Minibinder design against LevR

The target is the transcriptional regulatory protein LevR from Eubacteriales.

Target sequence, possibly a single domain: MYRIFSKVAGHDQIKLINDSIVKNFSLTRVIDSLTILDSNKIIERIEDGINEFENNQKRKIPNDKKIALYVHLSCMVERLVRQAEIEEYTDLNLLIEEHQSEIKLIKNSFSVIEKSYSVQIPIAEIGYIYNIIYGPIQ

Starting binder sequence: SLYSDEKIEELREAFEATRPEVREQFREFYKEFYEELGIEISEEALEKIVDEVMEDYIEFVDELLEQLRN

Structure prediction before any mutation:
Amino acid sequence: MYRIFSKVAGHDQIKLINDSIVKNFSLTRVIDSLTILDSNKIIERIEDGINEFENNQKRKIPNDKKIALYVHLSCMVERLVRQAEIEEYTDLNLLIEEHQSEIKLIKNSFSVIEKSYSVQIPIAEIGYIYNIIYGPIQ
Amino acid sequence: SLYSDEKIEELREAFEATRPEVREQFREFYKEFYEELGIEISEEALEKIVDEVMEDYIEFVDELLEQLRN
């Protein structure tokens, strides 16, 4: 017997509901204040990319980094659609030479964003995504 | 398939008891967000943003509970 309503009443379910509301309301207000994008659409596409990344690396991105990713990627997509992408990344050659597998995973994981917005994420922008996930290169 | 009036009131009271924790979670989110962007925000401005989102949260919970009412 499959009753989703039977699980709403517990303290654990209230916490789960509150965590979801806080995440959604916080992200939508921030994205709406910073971009002209449809916040529900971009949040969903970023979540798809994060899930793809986590499935392929078999590790979870910490929640604080996920929040930073949602905000950064929303602003990035608006830059990309305006053809105002970030073109410079400090020590770009070092990033490419030493972290190719991470770069490729990031590009592939967020390809759903490229398709959904008809943009391409250039290597300098991938570098900033790398910094959020892994920390800056040395 | 919907909840009784007594159960809805019990849920409402449980959500209301969590409001201080929820408010703190919103505050921590916006504080972290502005620090990450390097934007200085006064405590007064932060509290105003948190007040506004708490109103949205309270309205959402009220709507959720009304949808569950039998």

Nothing here has been measured; all structures and effects on binding are computed predictions.

The first design is Y3F+K7L+F33Y+Y57T. Y57, on the binder's second helix, hydrogen-bonds to target N18 and rests against I21. F33, on the first helix, meets target V30, L34 and V71, while binder Y3 and K7 graze the target near A9. With these changes, predicted affinity falls sharply. No reliable binding position emerges. Threonine is probably too short to replace the contacts of Y57, though the other changes may contribute.

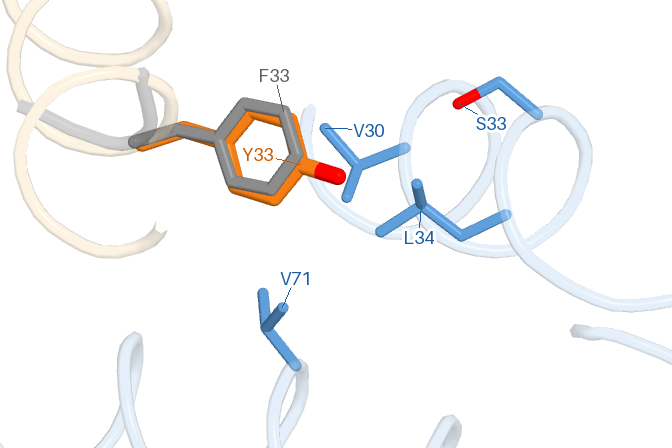
F33Y overlaid on the earlier pose, with the old side chain gray, the new one orange, and target V30, S33, L34 and V71 blue. Each close-up shows one of several predicted models, with close polar atoms joined by dashes; only those that persist from model to model count as bonds in the text.

F15L+E36R+L37V+F60L also builds on the starting binder. F15, on the first helix, lies against target I14, I17 and N18, and F60, on the second, against I21 and F25. Binder E36 and L37 only brush target A68 and L34, respectively. The predicted binding outlook is strongly negative. The binder has no clear placement, perhaps because leucine covers less hydrophobic surface than the rings it replaces.

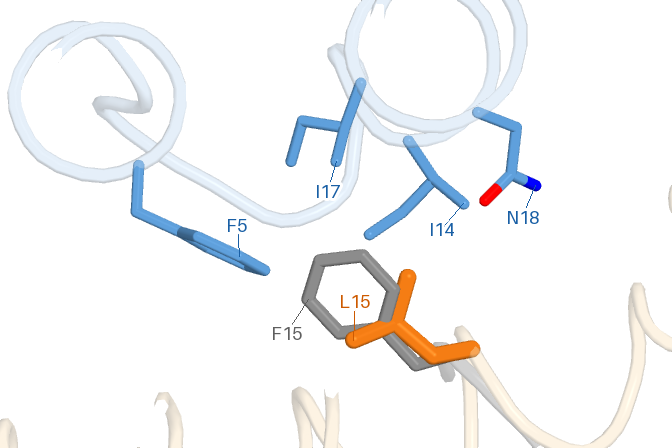
F15L beside target F5, I14, I17 and N18.

In S1A+Q25S+F26M+Y57M, the original Q25 and F26 both touch target V22, with F26 also reaching F25. Y57 bonds to target N18, and S1 has no lasting contact. For this design, computed binding is far lower than at the start. Its position on the target is uncertain. Methionine is hydrophobic but lacks the ring and hydroxyl of Y57, a plausible part of the loss.

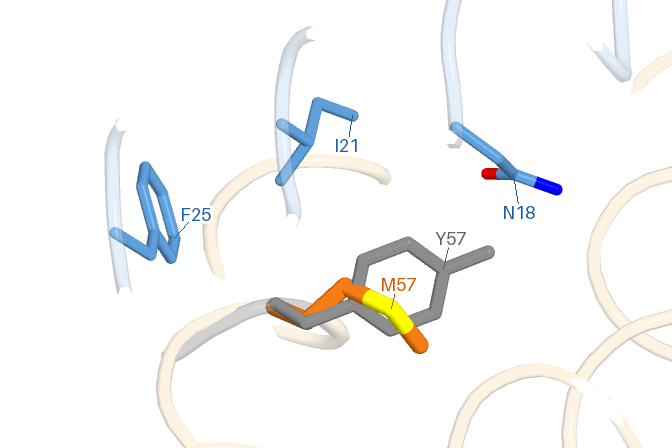
Y57M overlaid on the earlier pose, near target N18, I21 and F25.

V53M+F60H alters the second helix, where V53 contacts target F25 and R29, and F60 contacts target I21 and F25. Through this pair, predicted affinity rises, and both changes are carried forward in the best design so far. M53 and H60 keep the same partners. Elsewhere, binder Q25 gains a hydrogen bond to target D19, and binder D56 loses its salt bridge to target R29. The longer, flexible methionine may fit better against F25 and the aliphatic stem of R29, but this design cannot separate the two changes.

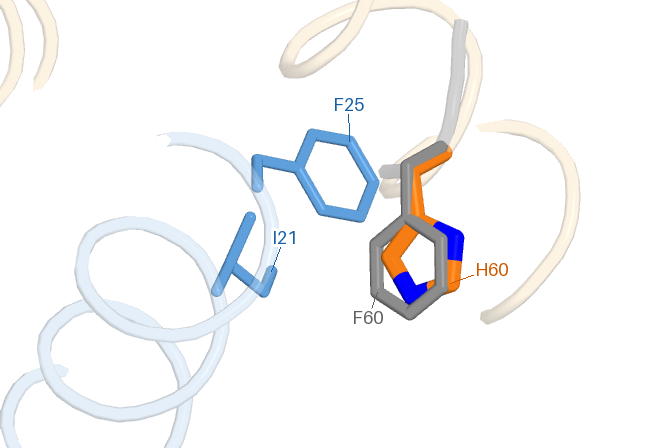
F60H beside target I21 and F25.

A14L+I49V+M53Q+Y57R replaces the new methionine over target F25 and R29, and the tyrosine at target N18 and I21. A14 and I49 lightly touch target I14 and R29, respectively. The computed outlook is much poorer than for the best design so far. No dependable complex is predicted. Glutamine and arginine bring polar groups to the hydrophobic patch around target I21 and F25, which probably suits them poorly.

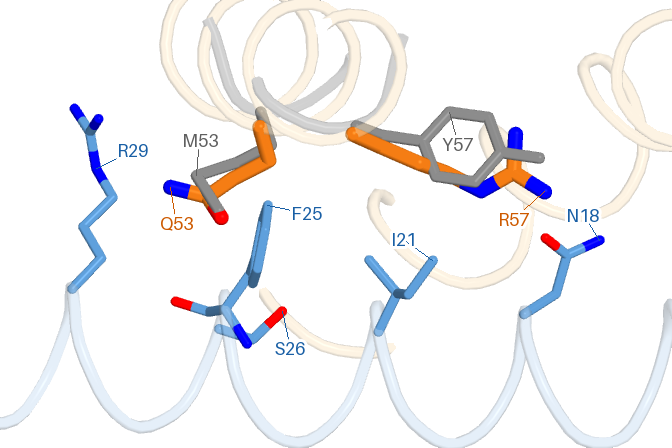
M53Q+Y57R overlaid on the earlier pose, with target N18, I21, F25, S26 and R29.

F33Y+M53W enlarges two side chains, F33 at target V30, L34 and V71, and M53 at target F25 and R29. For this pair, predicted binding is lower. The binder adopts a different pose, with W53 against target I14 and I17, and Y33 just grazing target V8. Tryptophan may be too bulky for the methionine's site, although neither change is tested alone.

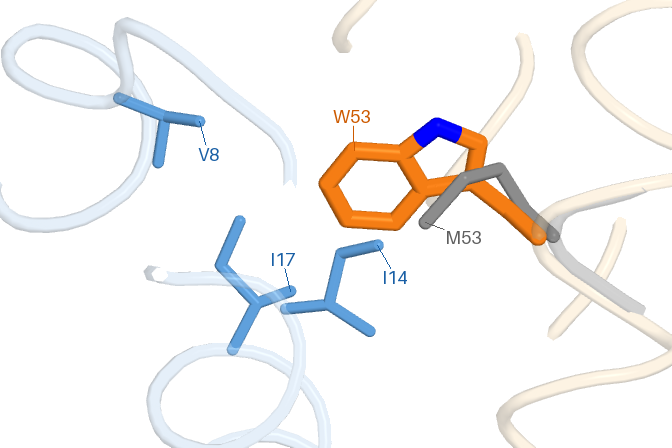
M53W with the old binder overlaid on the new pose, near target V8, I14 and I17.

Y3F+Y34F removes two hydroxyls. Y3, in the binder's opening loop, skims target F5 and S6, and Y34 on the first helix has no regular partner. With the binder modified this way, predicted affinity holds about steady, and the changes are not kept. Neither phenylalanine makes a lasting target contact, which suggests that these hydroxyls contribute little in this design.

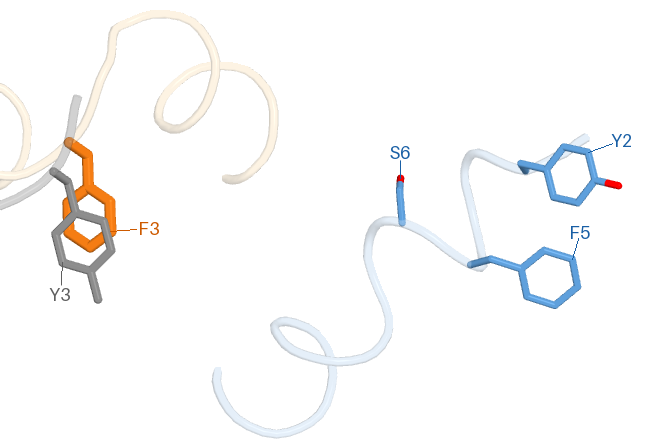
Y3F near target Y2, F5 and S6.

Y57V+L64M changes the second helix, where Y57 meets target N18 and I21, and L64 sits at the edge of target I17. The modelled binding outlook is strongly negative. The binder cannot be placed with confidence. Valine has neither the reach nor the hydrogen bond of tyrosine, so it is a likelier cause than the mild change at position 64.

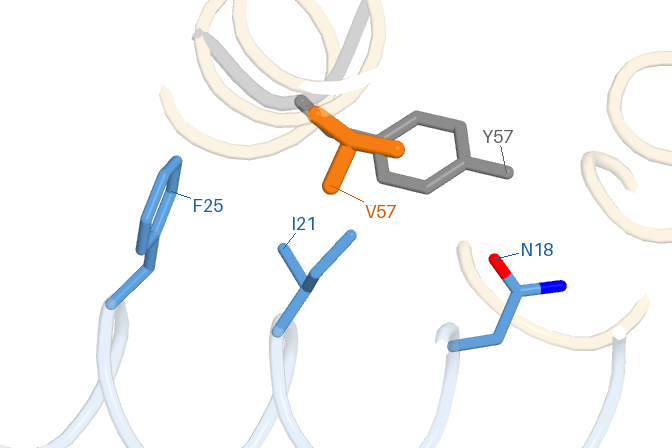
Y57V overlaid on the earlier pose, with target N18, I21 and F25.

Y3F+M53V changes the loop residue that skims target F5 and S6, and restores valine where M53 meets target F25 and R29. For this design, expected binding is lower, so M53 stays. F3 has no stable contact, and V53 keeps the methionine's partners. The salt bridge from binder D56 to target R29 returns, while the bond from binder Q25 to target D19 disappears. Since Y3F appears harmless alongside Y34F, the result points to methionine as a better fit than valine.

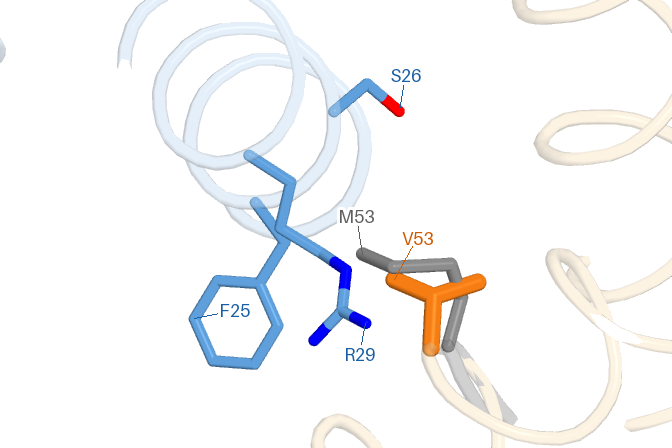
M53V beside target F25, S26 and R29.

L11F+F15M+F29E+F33I runs along the first helix. L11 has no regular partner, F15 covers target I14, I17 and N18, F29 covers target S26, L27 and I67, and F33 covers target V30, L34 and V71. Through these changes, computed affinity drops steeply. No convincing pose remains. Losing three interface rings and placing a charge beside target L27 and I67 could each be costly.

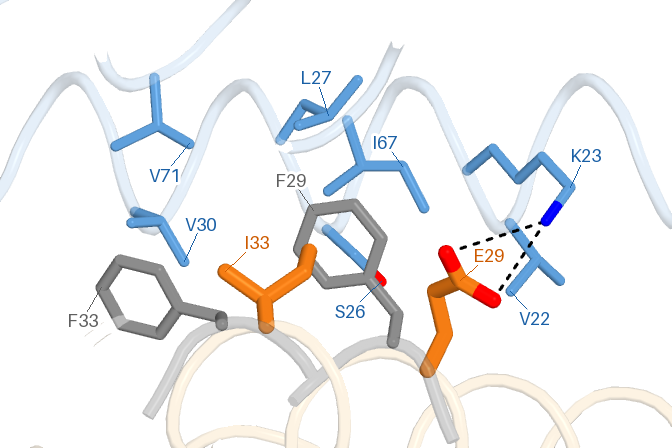
F29E+F33I among target V22, S26, L27, V30, I67 and V71.

V22I+F29K changes binder V22, which touches target N18, and F29, which lies on target S26, L27 and I67. The predicted outlook is negative. I22 now reaches target V22 as well as N18, while K29 meets target V22 and S26. Binder F33 gives up target L34 for S26, L27 and I67, and Q25 loses its bond to target D19. Lysine seems to avoid the hydrophobic site, leaving F33 to fill it at the expense of another contact.

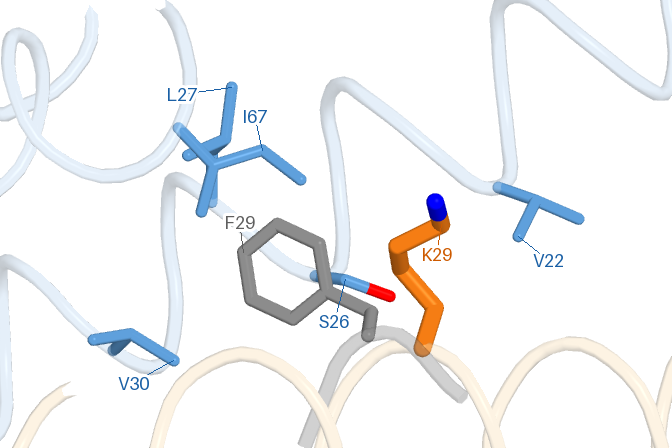
F29K with target V22, S26, L27, V30 and I67.

Y3R+L11F+F15M+F29Y combines changes at Y3 and L11, which have little or no target contact, with changes at F15, against target I14, I17 and N18, and F29, against target S26, L27 and I67. For this combination, modelled binding is far lower. The pose is unresolved. Methionine may be a poor substitute for the flat F15 ring, but the effects cannot be separated.

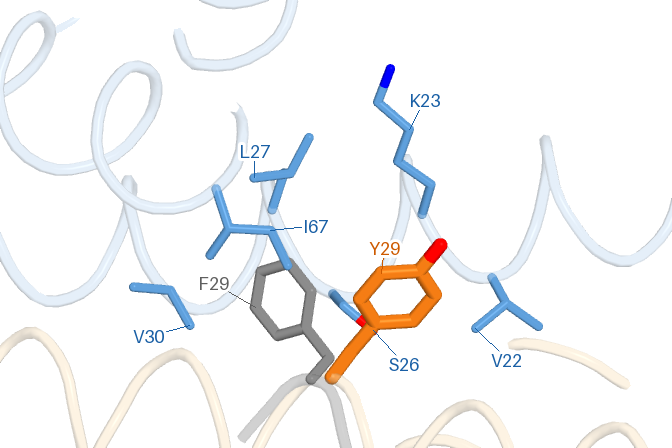
F29Y near target V22, K23, S26, L27, V30 and I67.

F15L+F29Y+F33M+L64F alters the rings that sit at target I14 and I17, at L27 and I67, and at V30 and V71, respectively, along with L64, which brushes target I17. The computed binding outlook is very unfavorable. There is no trustworthy pose to inspect. Each design replacing F15 with leucine or methionine fares this way, suggesting that its ring matters, though other changes always accompany it.

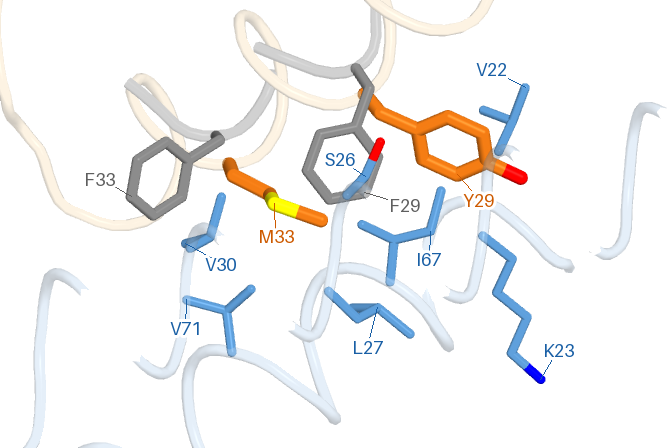
F29Y+F33M among target S26, L27, V30, I67 and V71.

V22I+F29Y+F33Y+Y57D changes binder V22 and Y57, both touching target N18, and adds hydroxyls to F29 and F33, which lie across target L27, V30, I67 and V71. With these changes, predicted affinity falls a long way. The binder finds no well-defined position. Short, charged aspartate is probably a poor match for target I21, in line with the losses accompanying the other Y57 replacements.

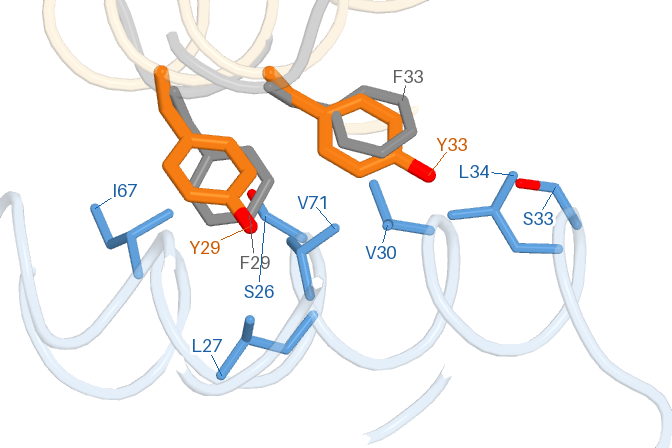
F29Y+F33Y overlaid on the earlier pose, with target S26, L27, V30, L34, I67 and V71.

Y30F+F33Y+E36V+I39K covers the end of the first helix and the following loop. Y30 touches target V30, F33 meets target V30, L34 and V71, E36 grazes target A68, and I39 has no lasting contact. The predicted outlook is strongly positive, and all four changes join V53M+F60H in the best design so far.

F30 now lies against target S26 and R29, Y33 against V30 and V71, and V36 against I67 and A68. Binder E32 gains contact with target D64, while K39 has no steady partner. Replacing glutamate with valine plausibly extends the hydrophobic interface, but no single change can take the credit. F33Y also occurs in several poorer designs, so its effect may depend on its neighbors or be masked by them.

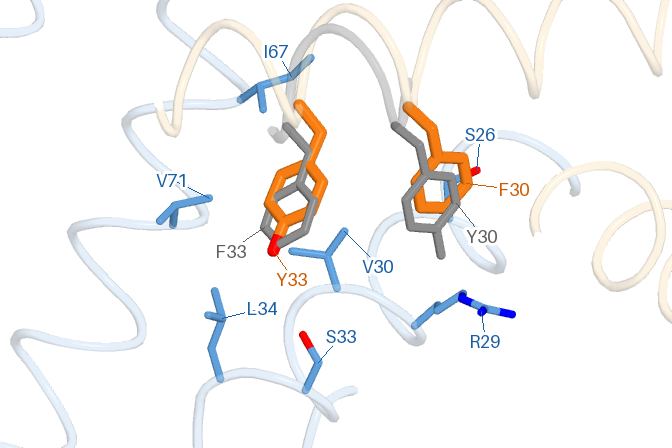
Y30F+F33Y beside target S26, R29, V30, L34, I67 and V71.

Y3L+V22T+Q25E+V36E builds on that design, in which Y3 rests on target F5 and hydrogen-bonds to the backbone of target F5 and K7. Binder V22 touches target N18, Q25 bonds to target D19, and V36 meets target I67 and A68. Through these changes, expected affinity falls sharply, and none is kept. No reliable pose is found. Likely costs include the loss of the Y3 hydroxyl, repulsion between E25 and target D19, and a charge returning to a hydrophobic contact at position 36.

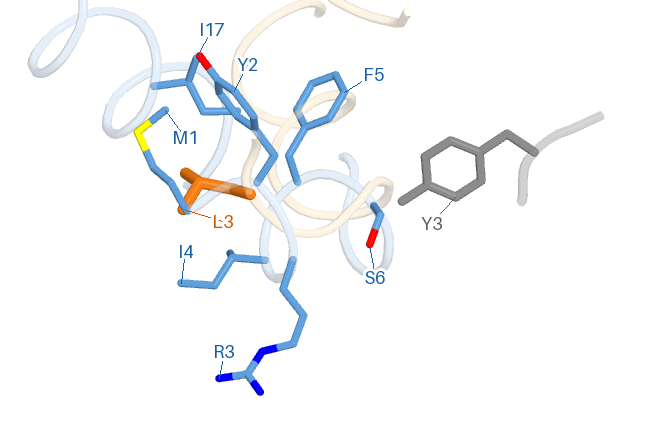
Y3L overlaid on the earlier pose, near target Y2, R3, I4, F5, S6 and I17.

The best design overall is Y30F+F33Y+E36V+I39K+V53M+F60H. It is predicted to bind far better than the starting binder, and its interface is modelled with confidence.

Final binder sequence: SLYSDEKIEELREAFEATRPEVREQFREFFKEYYEVLGKEISEEALEKIVDEMMEDYIEHVDELLEQLRN

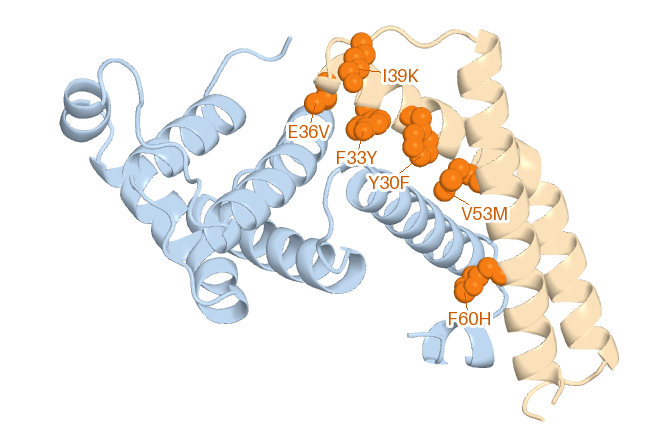
The final complex, with the target pale blue, the binder pale orange and the changed side chains as orange spheres.

Against LevR, the predictions favor a broad aromatic and hydrophobic face. Its apparent anchors are binder F15, on target I14 and I17, and Y57, which combines a ring against target I21 with a hydrogen bond to N18. Binder F26, F29, F30 and Y33 continue that face along the target helix from V22 to V30 and across to I67 and V71, with a small hydrophobic V36 beside target A68. Around target F25, methionine is favored at binder position 53, with a ring such as histidine at 60. Polar contacts complete the interface: binder Y3 to the target backbone, T18 to target N18, Q25 to target D19, and E52 to target R29.

The predictions disfavor designs that replace F15 or Y57, put valine, glutamine or tryptophan at 53, place a charge at 29, or put glutamate at 25 and 36. Because the changes all come in groups, each single-position preference remains an inference.